Changes to a nanobody against a Stenotrophomonas RES family NAD+ phosphorylase

A protein surface made of a short strand flanked by helices and loops poses a mixed chemical problem. Its exposed backbone needs hydrogen-bond partners to replace water, while the nonpolar side chains between those groups need close cover. The site studied here was such a surface, on a RES family NAD+ phosphorylase from Stenotrophomonas, and the binder was a 124-residue nanobody. All structures and outcomes came from computed comparisons of modelled interfaces, and none was measured.

Target sequence, possibly one domain of the protein: MRLARIGSTGPTWAPDDMTGAGAATSPGRWNREGERVIYAAPSLAMAVLETAAHIDDSGLPLNKYVIEIDVPDEVWAARLIVSVHTLPVGWDAIPHGMVSIDTGSNWYAGGAHAIIELPSAIVPEETIVLINAQHADSRRMRAQATRRLQYNLLFRER

Starting nanobody: QVQLQESGGGLVQTGGSLRLSCKASGRTFDLYNIAWSRQAPGKQREFVASIFVDDNIEYYSGSVKGRFTVSRDNAKETVYLQMNDLKPEDSAVYYCAANDKSRRGLLFRDYDYWGRGTQVTVSS

Predicted complex (target, then binder):
């Protein structure tokens, strides 16, 4: 399975970093502070959309890269999947609340599954993919930055 | 304290269906998250599906996506596993397992209570 992620270069890390340090410092919808999670998507279009939803009015993001993550078929088959129809009210809240955080943290804290597939709060018919960077199977995945991503001005201004 | 008993296993041909039942006995059914795990000979035990008691969130292994459905009947104190489109790879002993709902994790190795298991055999 090939997953997509939009990554950033920083002063001390490559955009294809697989340590989960970013989400551990600044949690997303599905993780707590300190949880080393990598946010990805099953398609590049979904990864771009998820990143674009956080673009603010200060300008378009710079230094973004398309990251491809190769997941062994055995690891992908063993992923945990949440049934969207059973998620409690509030999982898709903006800003995010404890329903989604508890769901993701439950998966992370258990440590048995390297990957969880969850609904997108933007397009609930589609999914996002989280990787537990501390699960042993994460070392069987390979991440590579393939190109820069330039956001089209159609996302922001006319 | 909970005692778990699986039933509904058996021999079925590829493409067939089975419904497993996990009957929980005791006064504490509503205190436990119940999960299904399976173990084939020579393989590690693997998670199949679970349903959380307080919010009824359903979790599935990718290996059973779209083929298996977990459900809970509180009146009967039973959790079910409907298995459709069965494949030879699904052949295993199926266990139901339970943890107190306050305990984190859906780890099949972290469950405090286990049933005796029921054999499912899918012929080619």
């Amino acid at each position: 399975m090939r997953l997509a992620r939009i990554g950033s270069t920083g002063p001390t890390w490559a955009p294809d970093d697989m340590t989960g340090a970013g989400a551990a410092t600044s949690p997303g919808r599905w993780n707590r502070e300190g949880e080393r999670v990598i946010y990805a998507a099953p398609s590049l279009a979904m990864a771009v959309l998820e990143t674009a939803a956080h673009i603010d009015d200060s300008g378009l993001p710079l230094n973004k890269y398309v990251i491809e993550i190769d997941v062994p078929d055995e690891v992908w088959a063993a992923r945990l999947i949440v049934s969207v129809h059973t998620l409690p009210v509030g999982w898709d809240a903006i800003p995010h609340g404890m329903v989604s955080i508890d769901t993701g943290s439950n998966w992370y804290a258990g440590g048995a599954h390297a990957i969880i597939e969850l609904p997108s709060a933007i397009v609930p018919e589609e999914t996002i993919v989280l990787i537990n960077a501390q699960h042993a199977d994460s070392r069987r995945m390979r991440a590579q930055a393939t190109r820069r991503l330039q956001y089209n001005l159609l996302f922001r201004e006319r | 304290q909970v005692q778990l008993q699986e039933s509904g296993g058996g021999l079925v041909q590829t493409g067939g269906s089975l419904r497993l039942s996990c009957k929980a006995s005791g006064r504490t059914f509503d205190l436990y998250n119940i999960a299904w795990s399976r173990q084939a000979p020579g393989k590690q035990r693997e998670f199949v599906a679970s349903i959380f008691v307080d919010d009824n969130i359903e979790y599935y292994s990718g290996s059973v996506k779209g083929r298996f459905t977990v459900s809970r009947d509180n009146a009967k104190e039973t959790v079910y596993l409907q298995m459709n489109d069965l494949k030879p790879e699904d052949s295993a002993v199926y266990y139901c397992a339970a943890n107190d709902k306050s305990r984190r994790g859906l780890l099949f190795r972290d469950y405090d209570y286990w049933g005796r298991g029921t054999q499912v055999t899918v012929s080619s």

Numbering runs sequentially along each chain and follows no antibody scheme. In the starting model, binder E58 in CDR2 and framework Y60 made backbone hydrogen bonds with target S83 and I81. Binder G62 did the same with target A77 and R79, and binder S63 with target A77. Among the binder's side chains, F47 lay against target L80 and H113, I57 against P88, Y59 against L80 and V82, and K65 against I81. Each trial applied a pair of changes to the nanobody and was compared with the working design, the best one up to that point.

Trial 1, Y59→I + L107→Y, was predicted to be severely damaging. Binder Y59 had covered L80 and V82 on the target strand, and L107 in CDR3 had only grazed target G110 and A112. Isoleucine kept a nonpolar group at 59 but lost the flat ring and hydroxyl, while tyrosine added bulk at 107. The variant could not be placed reliably on the target, and either change could have been responsible.

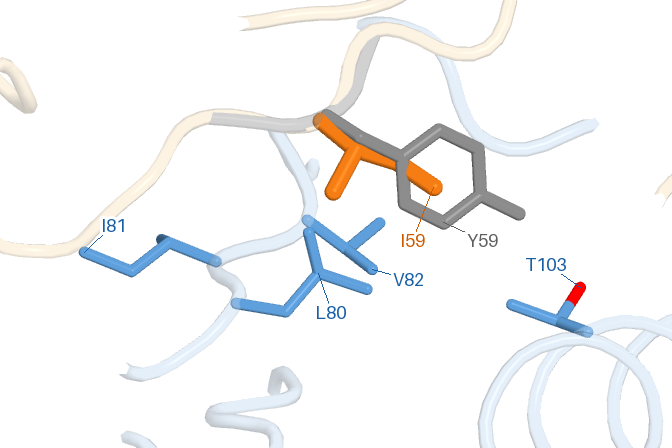
Y59→I laid onto the earlier pose near target L80, I81, V82 and T103, with the old side chain gray, the new one orange and target residues blue. In every panel, a dashed line is a polar contact in that particular model; the discussion ignores those that don't recur across predictions.

Trial 2, Y59→F + L107→Y, also ranked far lower. Phenylalanine preserved the ring that had rested on target L80 and V82 and removed only the hydroxyl, yet no dependable binding mode emerged. Keeping an aromatic residue at 59 was therefore not enough alongside a tyrosine at 107.

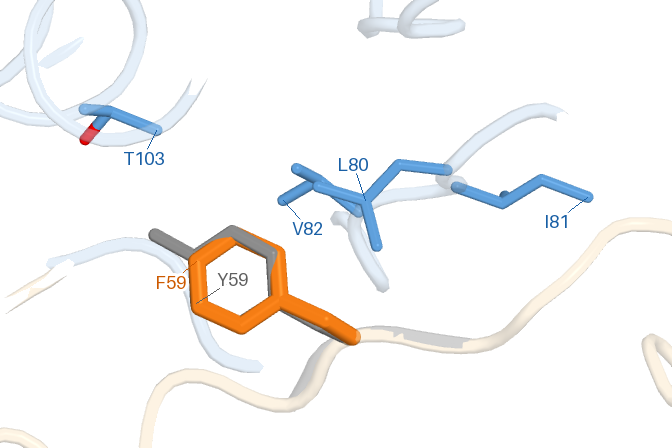
Y59→F overlaid on the earlier pose, with target L80, I81, V82 and T103.

In trial 3, the calculation strongly disfavored E58→R + L107→F. Binder E58 had paired its backbone with target S83 and had both hydrogen-bonded to and leaned on target T86. Arginine could in principle keep the backbone bonds, but it reversed the charge, and phenylalanine brought another ring toward target G110 and A112. The placement became uncertain, this time with Y59 intact.

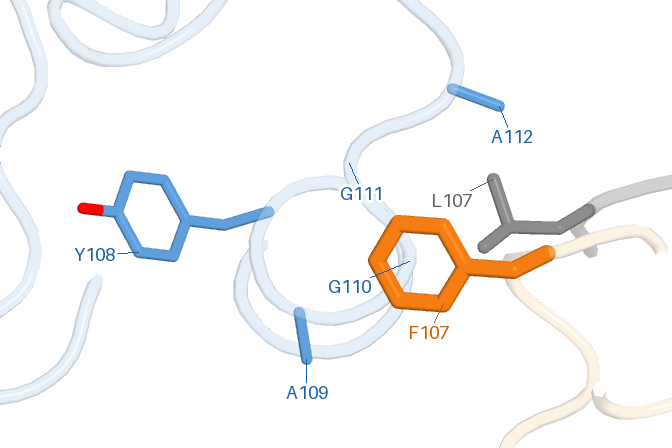
L107→F superposed on the earlier pose, beside target Y108 through A112.

Trial 4, N56→D + I57→V, was computed to be highly unfavorable. In CDR2, N56 had just reached target T86 and I57 had rested on target P88. The changes added a negative charge beside the binder's own D55 and E58 and removed a methyl group from the proline contact. Charge repulsion or poorer packing may explain why the model found no reliable pose.

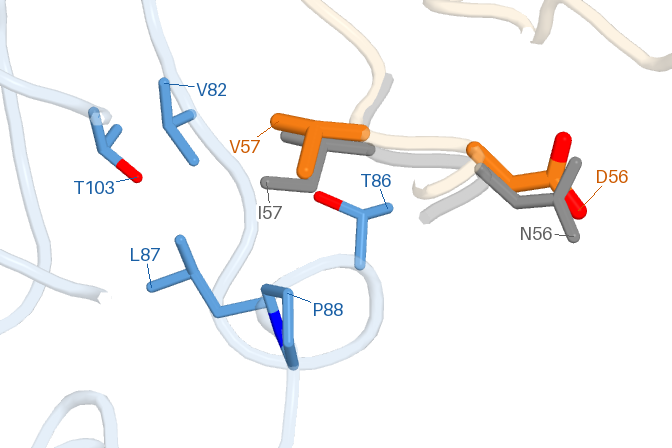
N56→D + I57→V near target V82, T86, L87 and P88.

Trial 5 combined R104→L + L107→Y and ranked much lower. Binder R104 had made only glancing contact with target N106, as had binder L107 with target G110 and A112. With a charge removed and a ring added, CDR3 no longer supported a well-defined complex. Every variant with an aromatic residue at 107 had now fared badly, which suggested a poor fit there, although that change was never made alone.

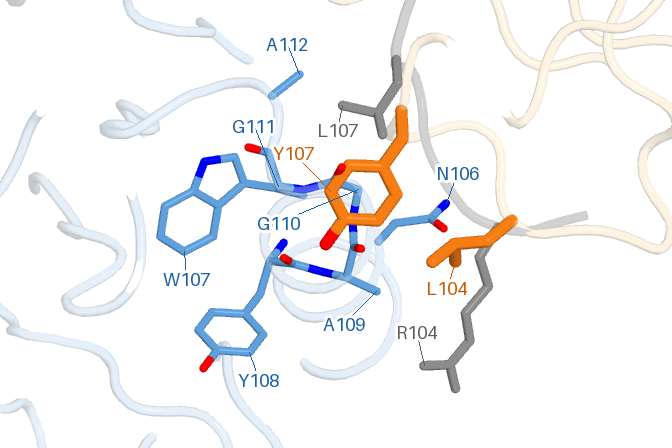
R104→L + L107→Y laid onto the earlier pose, along target N106 through A112.

Trial 6, D55→N + I57→T, was predicted to be damaging. The neutral N55 settled against target P88, which D55 had only brushed, but the smaller, polar T57 gave up the isoleucine's packing and merely skimmed target V82, T86, L87 and P88. Binder Y59 gained a hydrogen bond to the backbone of target T103 and a contact with I116, while losing its packing on L80. The backbone bonds from binder E58 to target S83 and from binder G62 to target A77 also disappeared. The new contacts apparently did not make up for the looser fit along the strand.

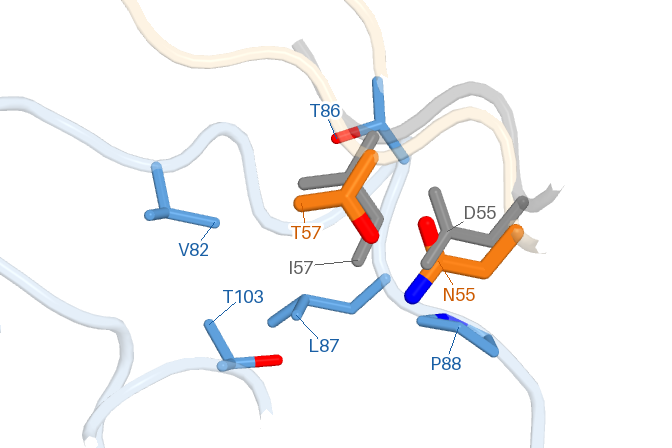
D55→N + I57→T beside target V82, T86, L87 and P88.

For trial 7, N56→W + Y59→F, the computed effect was very unfavorable. A large indole replaced a residue that had scarcely met target T86, and the ring over target L80 and V82 again lost its hydroxyl. No trustworthy pose remained. Position 107 was unchanged here, so crowding at 56, the missing hydroxyl or both were the likely causes.

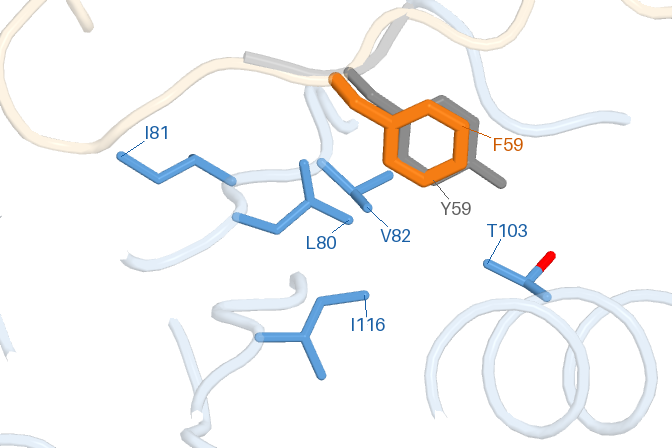
Y59→F with target L80, I81, V82, T103 and I116.

Trial 8, D55→W + G105→S, was heavily disfavored by the calculation. Binder D55 had lain at the edge of target T86 and P88, and binder G105 had lightly touched target G110. Tryptophan added much bulk to CDR2, and serine restricted the backbone angles open to CDR3. The nanobody lost its defined position, a result that those faint original contacts did not explain.

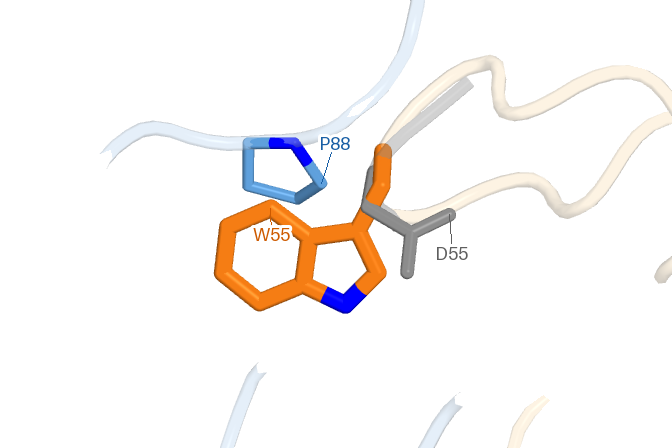
D55→W overlaid on the earlier pose, next to target P88.

Trial 9, F52→E + L107→N, was predicted to be highly advantageous. In CDR2, F52 had hardly reached target N106, whereas E52 hydrogen-bonded to it. Binder N107 hydrogen-bonded to the backbone of target G110 and fitted against G110 and A112, which leucine had only grazed. Its neighbor, binder L106, gained packing and a backbone hydrogen bond with target N106. Polar groups seemed to suit the exposed amide and backbone of this patch better than the nonpolar ones had. The credit could not be divided, and both changes entered the working design.

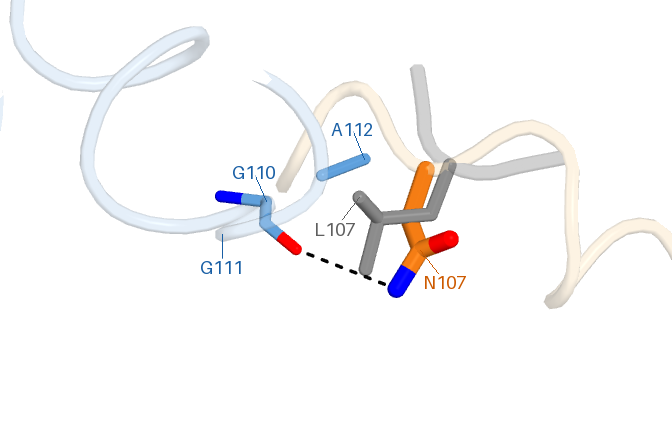
L107→N beside target G110, G111 and A112.

Against this new working design, trial 10, N56→D + E58→K, ranked far lower. The changes put a negative charge at 56, near target T86, and reversed the charge at 58, whose backbone had bonded to target S83 and T86. The model could not settle on a pose. Both positive replacements for E58 had now done poorly, as had both variants with D56, but always with a second change present.

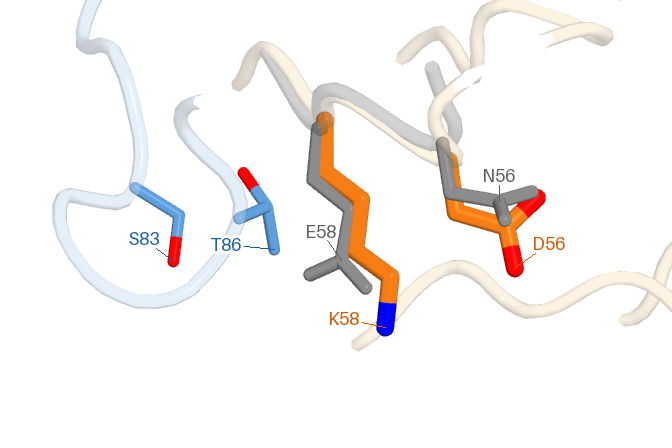
N56→D + E58→K laid onto the earlier pose, with target S83 and T86.

Trial 11, L106→S + N107→T, was computed to be strongly unfavorable. Serine removed most of the side chain with which binder L106 had packed on target N106. Threonine, branched close to the backbone and lacking an amide, may have been unable to reproduce the bond from binder N107 to target G110. No reliable complex was found, so polarity in this stretch of CDR3 was evidently not sufficient.

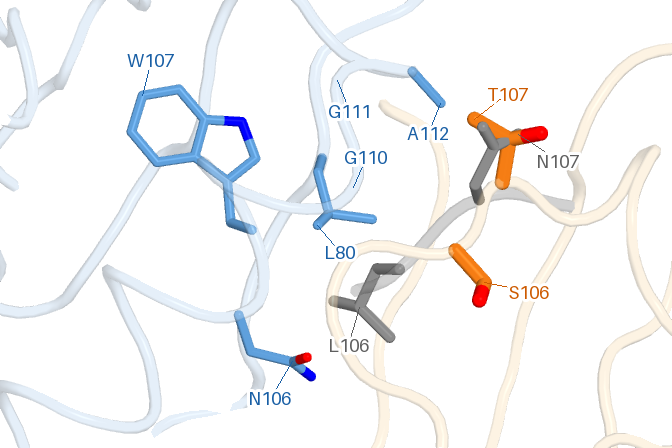
L106→S + N107→T superposed on the earlier pose, near target L80, N106, W107, G110 and A112.

The calculation sharply disfavored trial 12, Y59→W + G105→K. Tryptophan enlarged the ring over target L80 and V82. Lysine replaced a glycine whose backbone, in the working design, hydrogen-bonded to target N106. Either could have crowded a close approach, and the variant had no convincing placement.

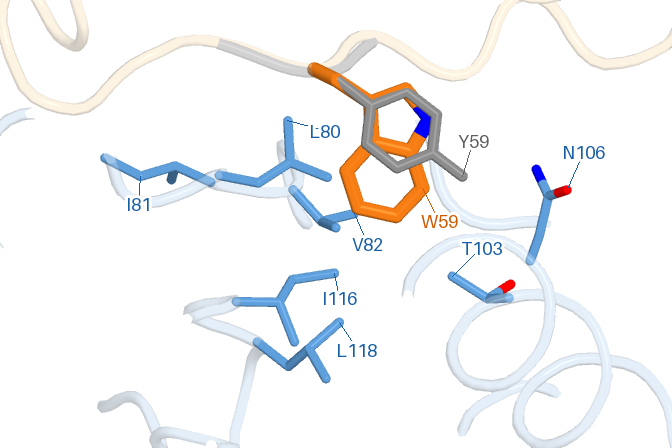
Y59→W overlaid on the earlier pose, among target L80, V82, T103, N106, I116 and L118.

Trial 13, N56→L + Y59→D, was predicted to be very damaging. Leucine replaced the amide at the fringe of target T86, and aspartate put a short, charged group where tyrosine had covered target L80 and V82. Burying a carboxylate against such nonpolar residues is usually costly, which may have contributed to the loss of a defined pose.

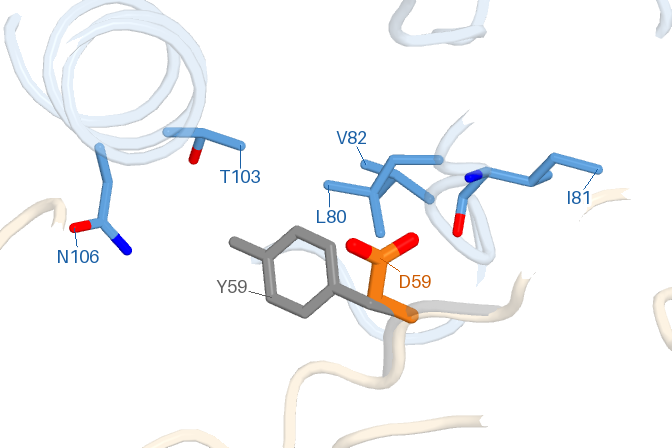
Y59→D laid onto the earlier pose, with target L80, I81, V82, T103 and N106.

Trial 14, N56→G + F108→W, was computed to be favorable. Binder G56 touched target T86 as lightly as asparagine had, and W108 in CDR3 stayed at the margin of target A112 and H113, like phenylalanine before it. Binder N107 even lost its packing on target A112, so the contacts did not explain the gain. Glycine may have eased the CDR2 turn, or the larger ring may have supported CDR3. Both changes were carried into the working design.

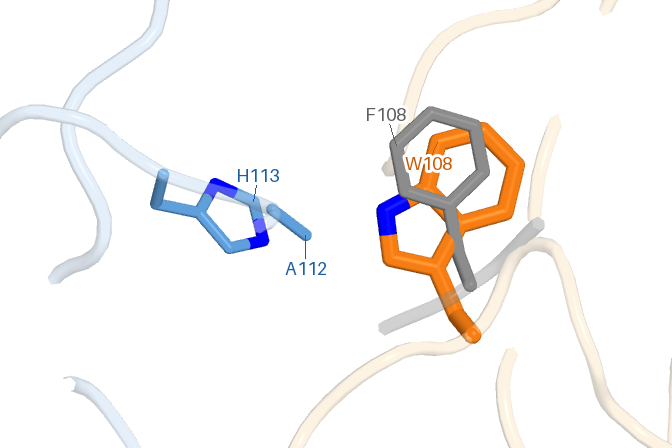
F108→W beside target A112 and H113.

Trial 15, Y59→L + G105→D, ranked far below the updated working design. The nanobody adopted a different pose, in which L59 lay on target P15 and Y65 instead of L80 and V82. Binder D105 only brushed target R147 and Q150, and the glycine's backbone bond to target N106 was gone. The changes had altered both the strand contact and the CDR3 contact, which may be why the original arrangement did not hold.

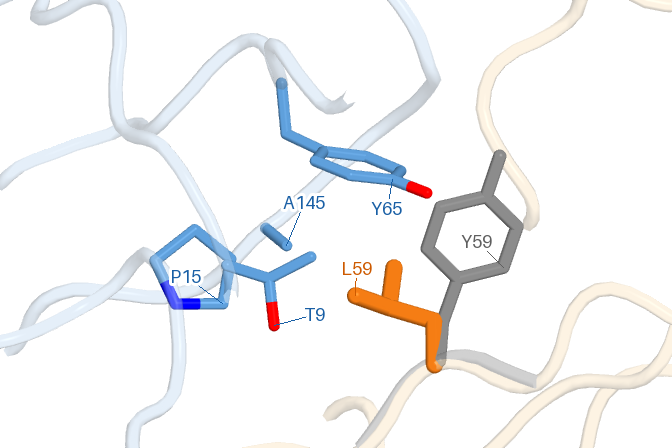
Y59→L with the old binder laid onto the new pose, near target T9, P15, Y65 and A145.

In trial 16, G56→L + N107→D was strongly disfavored by the calculation. Leucine restored bulk near target T86. Aspartate kept the shape of binder N107 but lacked its side-chain hydrogen-bond donor, which would matter if the partner on target G110 was the backbone carbonyl. The pose became unreliable, and the glycine at 56 may have been missed as well.

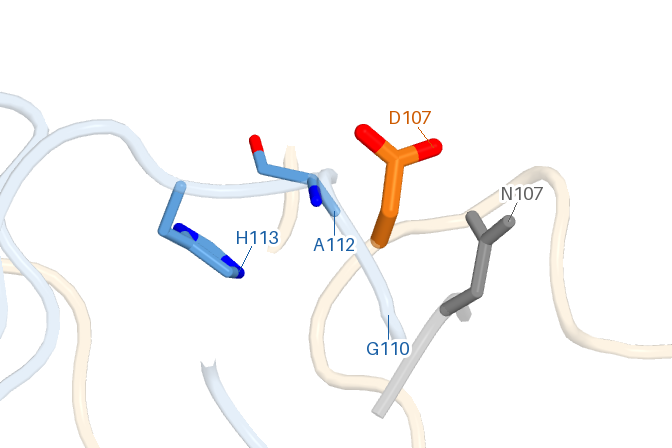
N107→D superposed on the earlier pose, with target G110, A112 and H113.

Trial 17, Y59→R + W108→F, had a severely damaging predicted effect. Arginine brought a flexible, charged chain to target L80 and V82, while position 108, on the outskirts of target A112 and H113, reverted to its starting residue. The model gave no dependable placement. Because earlier designs had docked well with F108, suspicion fell mainly on the arginine.

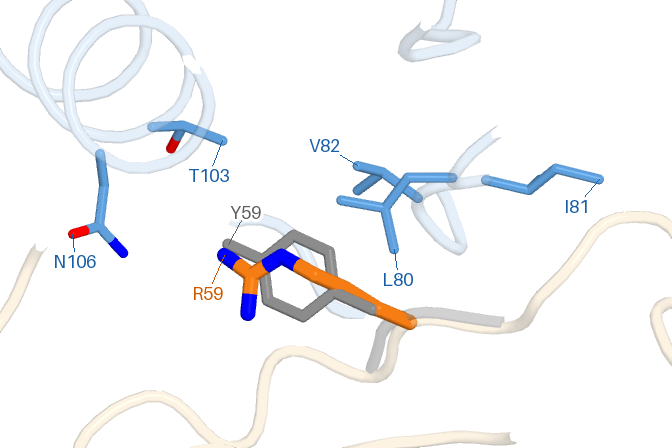
Y59→R overlaid on the earlier pose, near target L80, I81, V82, T103 and N106.

Trial 18, L31→D + D100→L, ranked much lower. Neither L31 in CDR1 nor D100 in CDR3 had been in steady contact with the target, yet the variant lost its defined pose. The interface offered no explanation, though exchanging nonpolar and charged residues could have disturbed the nanobody's own loops.

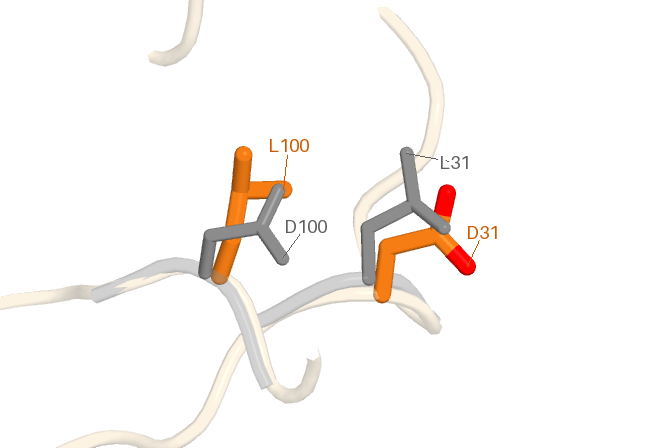
L31→D + D100→L laid onto the earlier pose, with no target residue close enough to be drawn.

The best design overall came from trial 14 and carried F52→E + N56→G + L107→N + F108→W. It ranked far higher than the start, and its interface was predicted with confidence.

Final nanobody: QVQLQESGGGLVQTGGSLRLSCKASGRTFDLYNIAWSRQAPGKQREFVASIEVDDGIEYYSGSVKGRFTVSRDNAKETVYLQMNDLKPEDSAVYYCAANDKSRRGLNWRDYDYWGRGTQVTVSS

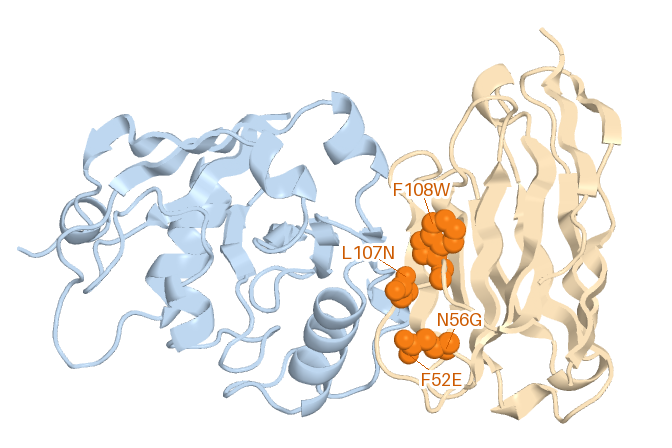
The whole final complex, with the target pale blue, the binder pale orange and the side chains that differ from the start as orange spheres.

The predictions favored a binder that kept its backbone paired with the target between A77 and S83, through binder positions 58, 60, 62 and 63, and covered the neighboring nonpolar residues. That cover came from binder F47 on target L80 and H113, Y59 on target L80 and V82, and I57 on target L87 and P88. Tyrosine was the preferred residue at 59, since every variant that replaced it ranked far lower.

At the second patch, the predictions favored a small amide at binder 107 to bond with the backbone of target G110, a leucine at 106 to lie on target N106 and W107, and a glycine at 105 whose backbone reached target N106. Binder R104 formed a salt bridge with target E35 and a hydrogen bond with target S105 in the final model, despite lying near target R32. Binder E52, G56 and W108 belonged to favored pairs, but their separate roles were uncertain, and the E52 hydrogen bond was not among the final model's main contacts.

The predictions argued against aromatic residues, threonine or aspartate at binder 107, positive charge at 58, smaller residues at 57, bulky or acidic residues at 56, and any side chain at 105. Because all changes came in pairs, these preferences remained inferences about combinations.